Side-chain substitutions in a nanobody designed against a HEPN domain protein

The target is a HEPN domain-containing protein from Alphaproteobacteria, possibly a single domain of it: MAFEREIHAVGHHLQTQVHGLAEGQKDAYARSAFNRYYYSVFLKSRELFRALNPSWSKTPHADYPLILRGDVRKQLKKGWTRARKGGDGQLMRDAEAALRAVEALSGLLEKAYAIRVVADYEPEEVVDFSGGDRFSLKEVEITSAHAWRSQCDTFCSEIHSVWIQVNV

The starting binder is a 116-residue nanobody (VHH): QVQLQESGGGLVQAGGSLRLSCVASGRSISGDLMVWFRQAPGKERKFVAAIIATLTIYAESVKGRFTISRDNAKNTVHLQMNSLKPEDTAVYYCHSEDWDTREHYWGKGTQVTVSS

Here is the predicted structure of the unmutated complex.
Amino acid sequence: MAFEREIHAVGHHLQTQVHGLAEGQKDAYARSAFNRYYYSVFLKSRELFRALNPSWSKTPHADYPLILRGDVRKQLKKGWTRARKGGDGQLMRDAEAALRAVEALSGLLEKAYAIRVVADYEPEEVVDFSGGDRFSLKEVEITSAHAWRSQCDTFCSEIHSVWIQVNV
Amino acid sequence: QVQLQESGGGLVQAGGSLRLSCVASGRSISGDLMVWFRQAPGKERKFVAAIIATLTIYAESVKGRFTISRDNAKNTVHLQMNSLKPEDTAVYYCHSEDWDTREHYWGKGTQVTVSS
């Protein structure tokens, strides 16, 4: 199992333990679950960046949305343009999906980083346990954070598969 | 490895403004998570604001009144504090989290006193 999947599994374990804990422990476990889900998607995204350009693996992870919306998007757009001019309908459709994935991944990473900062640094933002066995922090549902790894994996695959066709 | 020095604190009347600065030395903080905390006498240290890249986050109690900003050319983070209230009276601490090592660094703090 890849390390990012192990980290995700730890996050999920923490998530499932929350409802059985004493009140003081609930908050710590909930915040830790958000933190693990953030770290899982950071690790997956770093693997993508290393594959796209090894020099990007040393980039602060908060800057990943900037690289995605900048250099990555630019190269994918060039690829789309060549596919359109060359009549390659499949590559054109794949590049369109990859461009959507760039924006979706950028937004996911921004949200994940923001909630990690709240979880680690802002104890006054209270975790909301009123949703039964669900909970949220700063209006981010734990079930949404749980889904980040799978979403990130899909976006990374869509971006990478087009990247290797349009760059050397 | 990084040393942080806060300045700009002082005594101000309620409704007034102050601008805090945190100058870093020893290395660049441009990639770091930079945070302001504050600690009132006898209270726990509390989060005020954070900045990383273009992302800013504020405690609800200061949202709309305080603005965190970064000047990478001067290796400095600022906290502009407007519409100050007596409840804002505290020692304000600058904090950095190294983006690479995840190590934490603290400044010595600067006193802010808001008189009614």
């Amino acid at each position: 199992m890849a390390f990012e999947r192990e980290i995700h599994a730890v996050g999920h374990h923490l998530q499932t333990q929350v409802h059985g804990l004493a009140e003081g422990q609930k908050d710590a476990y909930a915040r830790s679950a958000f933190n693990r889900y953030y770290y899982s998607v950071f690790l997956k995204s770093r693997e993508l960046f290393r594959a796209l350009n090894p020099s990007w693996s040393k980039t602060p992870h908060a800057d990943y949305p900037l690289i995605l919306r900048g250099d990555v998007r630019k190269q994918l757009k060039k690829g789309w343009t060549r596919a359109r001019k060359g009549g390659d309908g499949q590559l054109m459709r794949d590049a369109e999906a990859a461009l959507r994935a760039v924006e979706a991944l950028s937004g996911l990473l921004e949200k994940a980083y923001a909630i990690r900062v709240v979880a680690d640094y802002e104890p006054e933002e209270v975790v909301d346990f009123s949703g039964g066995d669900r909970f949220s922090l700063k209006e981010v549902e734990i079930t949404s954070a749980h889904a980040w790894r799978s979403q990130c994996d899909t976006f990374c695959s869509e971006i990478h598969s087009v990247w290797i066709q349009v760059n050397v | 490895q990084v040393q942080l020095q806060e300045s700009g604190g002082g005594l101000v009347q309620a409704g007034g403004s102050l601008r805090l600065s945190c100058v870093a030395s020893g290395r660049s903080i441009s990639g770091d998570l930079m945070v302001w905390f504050r600690q009132a006498p006898g209270k726990e240290r509390k989060f005020v604001a954070a900045i990383i890249a273009t992302l800013t986050i504020y405690a609800e109690s200061v949202k709309g009144r305080f603005t965190i900003s970064r000047d990478n050319a001067k290796n400095t983070v600022h906290l502009q504090m407007n519409s100050l209230k007596p409840e804002d009276t505290a020692v304000y601490y600058c904090h950095s989290e190294d983006w690479d090592t995840r190590e934490h660094y603290w400044g010595k703090g600067t006193q802010v006193t808001v008189s009614s």

The site is largely helical, with adjoining loops. In the starting model, target Tyr121 is surrounded by binder side chains from CDR1, CDR3 and the framework. CDR2 lies against target Ala62, Tyr113, Ala114 and Val117, while CDR3 reaches target Pro60 and forms a salt bridge from its Glu97 to target Arg116. All structures here are computed, and every effect on binding is a prediction drawn from them rather than a measurement. Residues are numbered sequentially along each chain, not by an antibody scheme. Substitutions are always in the binder, and each variant is built on and compared with the current lead, initially the starting design.

Leu33Ile alters a CDR1 residue that rests against target Val117 and Tyr121. The modelled interface improves greatly, and the variant becomes the current lead. Ile33 only grazes target Arg116, Val117 and Tyr121, but binder Ile52 gains a contact with Val117. The β-branched side chain may let its neighbours settle more closely, although the contacts alone do not explain so large a gain.

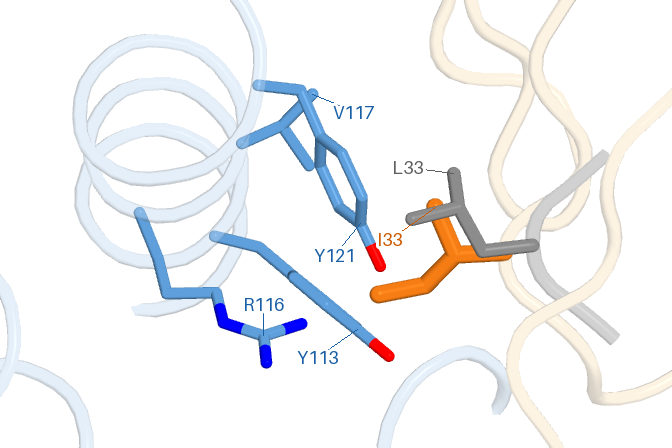
Leu33Ile beside target Tyr113, Arg116, Val117 and Tyr121, with the old side chain in gray, the new one in orange and target residues in blue. These views use one predicted model apiece and draw its polar contacts as dashes; the description keeps to bonds found in a majority of the models.

Ala53Ser adds a hydroxyl to a CDR2 residue in contact with target Ala62. The substitution is predicted to improve binding and is carried forward. Ser53 keeps that contact and forms a hydrogen bond to target Asp63, which suggests that it supplies a useful polar group at little cost in space.

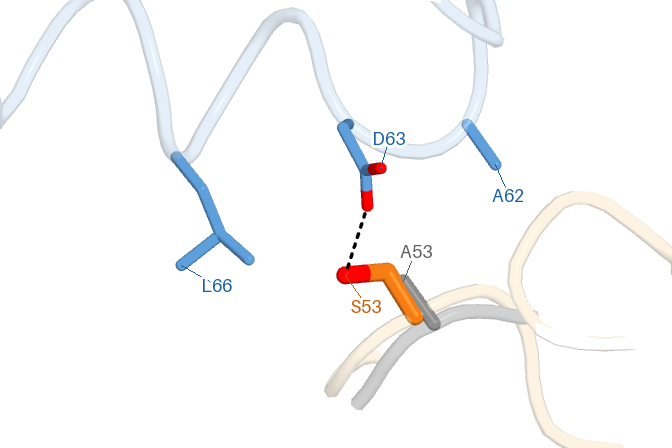
Ala53Ser with target Ala62, Asp63 and Leu66.

Gly31Asn places a side chain in CDR1 where glycine only brushes target Pro60 and Ala62. This variant is a poorer predicted binder and is set aside. Asn31 packs against Pro60, and binder Leu55 meets target Tyr113. In CDR3, Arg102 moves away from the like charge of target Arg116, but His104 loses a hydrogen bond to target Tyr121. The new amide finds no hydrogen-bond partner on the target in this model and may not compensate for that loss.

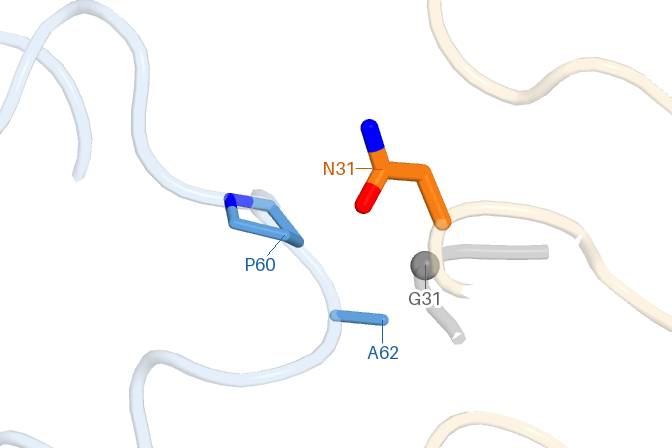
Gly31Asn with target Pro60 and Ala62.

Ile33Trp/Val35Ile/His104Trp changes three residues around target Tyr121: Ile33 touches it lightly, Val35 packs against it, and His104 both packs and hydrogen-bonds with it. The result is a large predicted loss, and the lead stands. The model yields no reliable binding pose. Three larger side chains probably overcrowd the space around the tyrosine, but their effects cannot be separated.

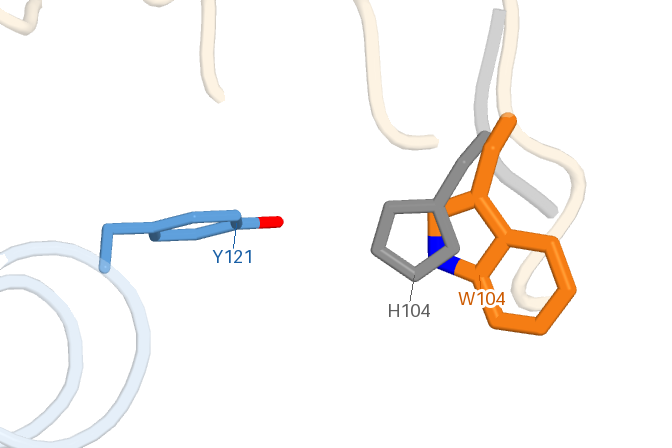
His104Trp near target Tyr121, with the variant overlaid on the pose of the current lead.

Val35Tyr changes only the CDR1 valine that lies against target Tyr121. The modelled interface deteriorates severely, and Val35 is retained. The nanobody can no longer be placed with confidence, plausibly because the new ring needs the space that the target tyrosine occupies.

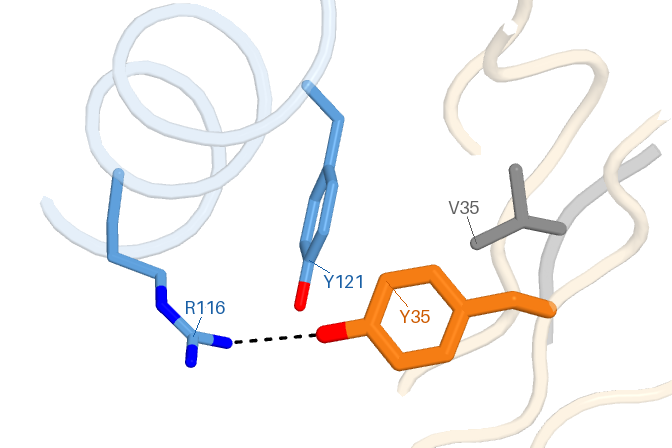
Val35Tyr with target Arg116 and Tyr121.

Ser53Tyr replaces the CDR2 serine that touches target Ala62 and hydrogen-bonds to target Asp63. It is predicted to impair binding greatly and is discarded. No dependable pose emerges. Tyrosine also carries a hydroxyl, but at the far end of a ring that is probably too large for this close approach to the target.

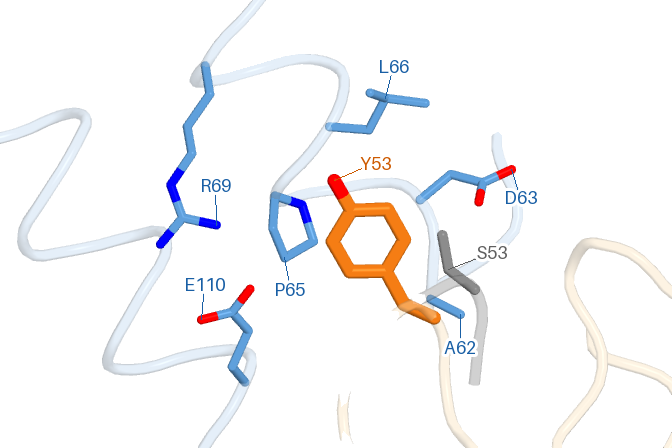
Ser53Tyr with target Ala62, Asp63, Pro65, Leu66, Arg69 and Glu110.

Gly31Leu introduces a hydrophobic side chain at the CDR1 glycine that skims target Pro60 and Ala62. The variant is far inferior by the score and is not kept. Its placement on the target is uncertain. Leucine does worse here than the similarly sized asparagine, perhaps because it brings nonpolar bulk close to target backbone groups with which it cannot hydrogen-bond.

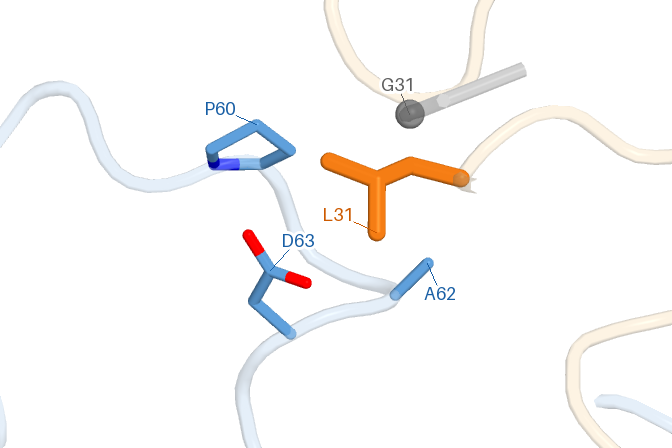
Gly31Leu with target Pro60, Ala62 and Asp63.

Asp100Gly removes a CDR3 carboxylate that hydrogen-bonds to target His61. The outcome is a predicted loss, so the aspartate stays. Gly100 makes no consistent contact with the target, and the missing hydrogen bond is the simplest explanation.

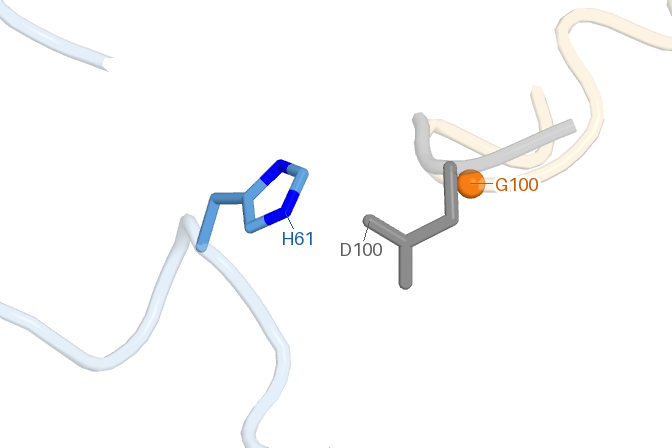
Asp100Gly with target His61.

Ser53Arg puts a long, positively charged side chain in place of the serine that contacts target Ala62 and Asp63. This is a much poorer predicted binder, and the lead is unchanged. The model does not settle on a credible complex. Arginine could in principle pair with Asp63, but as with tyrosine, its size probably outweighs any favorable chemistry.

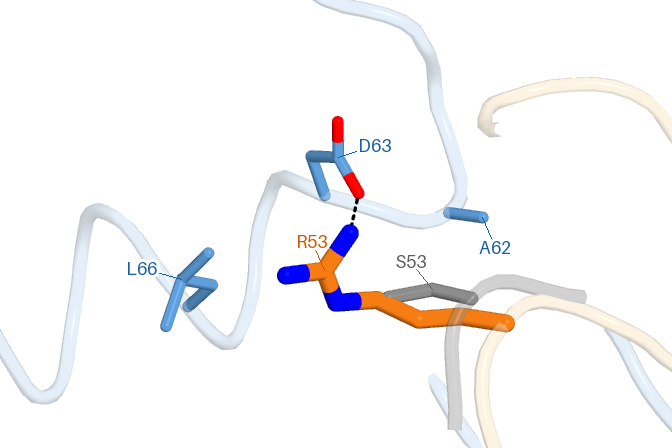
Ser53Arg with target Ala62, Asp63 and Leu66.

Ser53Gly strips away the same side chain, which lies on target Ala62 and bonds to Asp63. The modelled interface deteriorates, and serine is kept. Gly53 has only a faint contact with Ala62 and no hydrogen bond to Asp63. Binder Trp99 also shifts, giving up target Tyr38 and Ala62 for target Lys58, Thr59 and Pro60. Being small is apparently not enough at position 53, where the serine's packing and hydroxyl may help hold the surrounding loops in place.

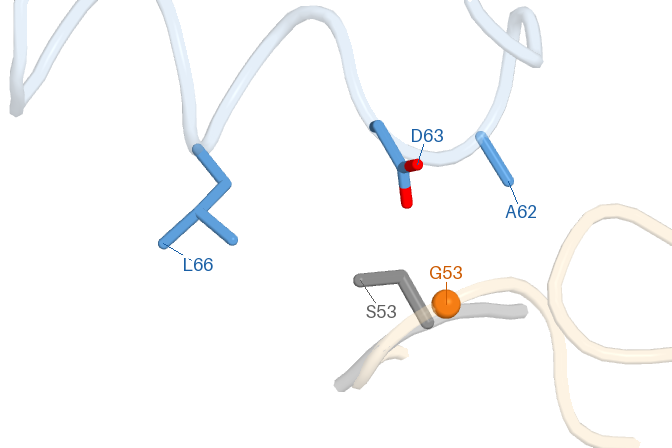
Ser53Gly with target Ala62, Asp63 and Leu66.

Ile33Gln/His95Leu/Trp99Gln alters one CDR1 and two CDR3 residues. Ile33 lightly touches target Arg116, Val117 and Tyr121, and His95 packs against Tyr121. Trp99 lies among target Tyr38, His61, Ala62 and Tyr113 and hydrogen-bonds to Tyr38. Together the substitutions are predicted to impair binding severely, and none is adopted. No trustworthy pose remains. Replacing two largely nonpolar side chains with amides and removing a ring beside Tyr121 could weaken both patches at once, but no single substitution can be blamed.

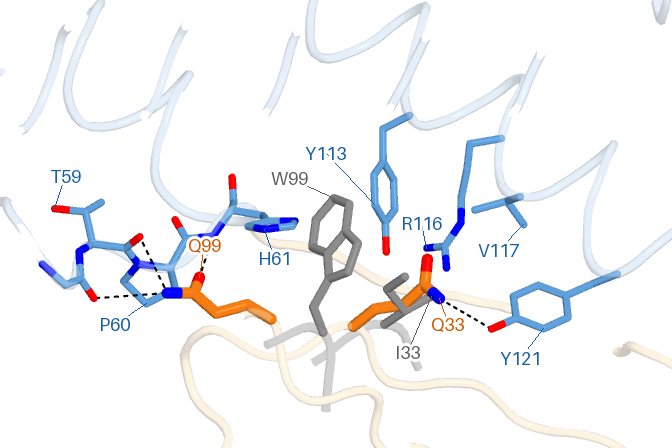
Trp99Gln and Ile33Gln with target Lys58, Thr59, Pro60, His61, Tyr113, Arg116, Val117 and Tyr121.

Ile52Leu moves the branch point of a CDR2 side chain that spans target Ala62, Tyr113 and Val117. The predicted loss is large, and isoleucine is retained. Leu52 still reaches Ala62 and Tyr113 but not Val117. Elsewhere, binder Phe47 loses target Val117, binder Leu55 loses target Glu110, and binder His104 loses its hydrogen bond to target Tyr121. Since the two residues are isomers, shape is the likely cause, with a local mismatch changing how the whole nanobody sits.

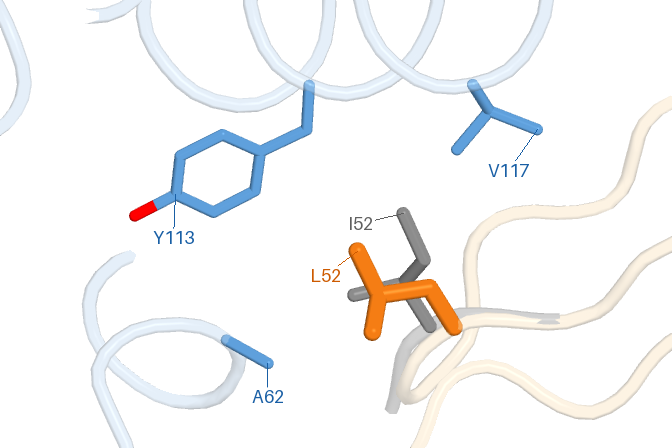
Ile52Leu with target Ala62, Tyr113 and Val117.

Asp100Ala leaves a methyl group in place of the CDR3 side chain that bonds to target His61. The modelled interface deteriorates sharply, and the variant is dropped. Ala100 has no persistent target contact. Binder Trp99 loses its packing and hydrogen bond with target Tyr38 and picks up target Pro60, while target Val117 gains binder Ile33 but loses binder Phe47. Both replacements of Asp100 point to the value of its bond to His61, and the displacement of Trp99 may explain why alanine fares worse than glycine.

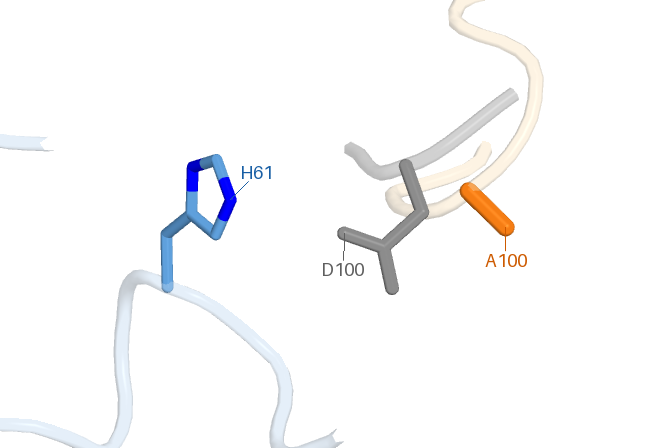
Asp100Ala with target His61.

Gly31Ser/Ile52Arg/Tyr58Ile spans CDR1 and CDR2. Gly31 sits at the edge of target Pro60 and Ala62, Ile52 contacts target Ala62, Tyr113 and Val117, and the backbone of Tyr58 hydrogen-bonds to target Lys138. The variant is a far poorer predicted binder and is not pursued. Its binding geometry cannot be modelled with confidence. A long, charged residue in the nonpolar space at position 52 is a plausible cause, given the result with leucine, but the other substitutions may contribute.

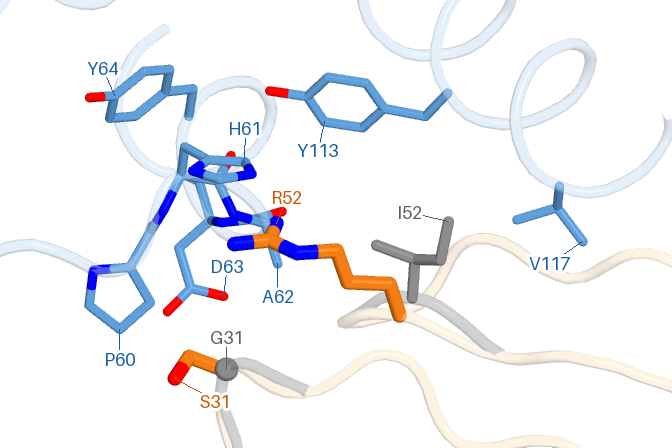
Ile52Arg and Gly31Ser near target Pro60, His61, Ala62, Asp63, Tyr64, Tyr113 and Val117, with the variant overlaid on the pose of the current lead.

Gly31Asn/Leu55Val/Trp99Phe changes one residue in each CDR. Gly31 grazes target Pro60 and Ala62, Leu55 rests on target Glu110 and Ala114, and Trp99 contacts target Tyr38, His61, Ala62 and Tyr113, with a hydrogen bond to Tyr38. The combination gives a predicted gain and becomes the current lead. Asn31 packs against Pro60 and now hydrogen-bonds to the backbone of His61 and Ala62. Val55 and Phe99 keep the packing partners of their predecessors, although phenylalanine cannot form the bond to Tyr38. Binder Ser53 switches its hydrogen bond from target Asp63 to the Ala62 backbone. Binder Ile33 sits more firmly on target Val117 and Tyr121, while binder Ile52 loses Ala62 and Val117. Because Gly31Asn alone is a predicted loss, its effect appears to depend on context. The smaller residues at 55 and 99 may let the amide reach the target backbone, but the gain can be assigned only to the set.

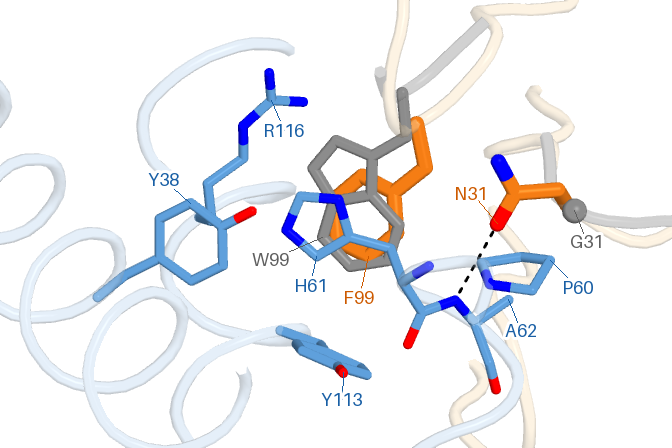
Trp99Phe and Gly31Asn with target Tyr38, Pro60, His61, Ala62, Tyr113 and Arg116.

Ser53Val replaces a serine that now packs against target Ala62 and Tyr113 and bonds to the Ala62 backbone. The substitution is predicted to impair binding and is not adopted. Val53 contacts Ala62 and target Leu66 but has no hydroxyl to offer. Binder Asn31 trades its bonds to the target backbone for one to target Asp63, and binder Ile33 loses target Tyr121. Even modest nonpolar bulk here seems to disturb the neighbouring hydrogen bonds.

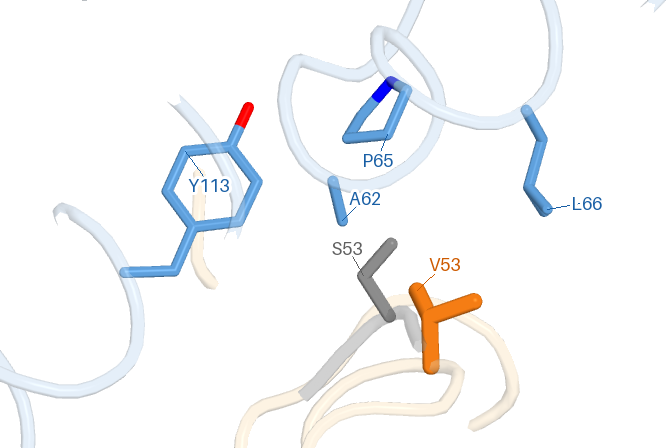
Ser53Val with target Ala62, Pro65, Leu66 and Tyr113.

The best design overall is Gly31Asn/Leu33Ile/Ala53Ser/Leu55Val/Trp99Phe, a far better predicted binder than the starting nanobody, with a confidently modelled interface: QVQLQESGGGLVQAGGSLRLSCVASGRSISNDIMVWFRQAPGKERKFVAAIISTVTIYAESVKGRFTISRDNAKNTVHLQMNSLKPEDTAVYYCHSEDFDTREHYWGKGTQVTVSS

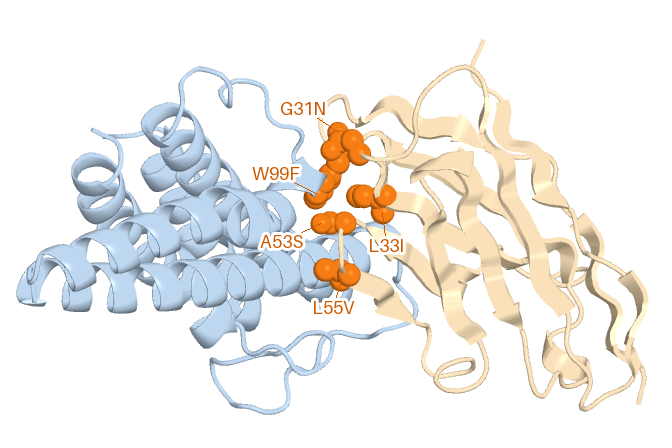
The whole final complex, with the target in pale blue, the binder in pale orange and side chains that differ from the start as orange spheres.

The predictions favor a binder that encloses target Tyr121 without crowding it. Binder Ile33, Val35, Phe37, Phe47, His95 and Glu97 form this enclosure, with isoleucine preferred to leucine at 33 and valine to tyrosine at 35. Glu97 also keeps its salt bridge to target Arg116, although it is never varied. Along the target helix bearing Tyr113, Ala114 and Val117, the models place aliphatic side chains at binder positions 52, 55 and 57, and they strongly prefer isoleucine to leucine at 52.

Around target Pro60, His61 and Ala62, the predictions favor short polar side chains beside an aromatic ring at binder position 99. Serine outperforms every alternative tried at 53, and Asp100 provides a bond to His61 that glycine and alanine cannot. Asn31 bonds to the target backbone, but is favored only in the company of Val55 and Phe99. The changes to avoid, according to these models, are added bulk at 35 or 53, leucine at 31, loss of the hydroxyl at 53 or the carboxylate at 100, and reshaping of the side chain at 52.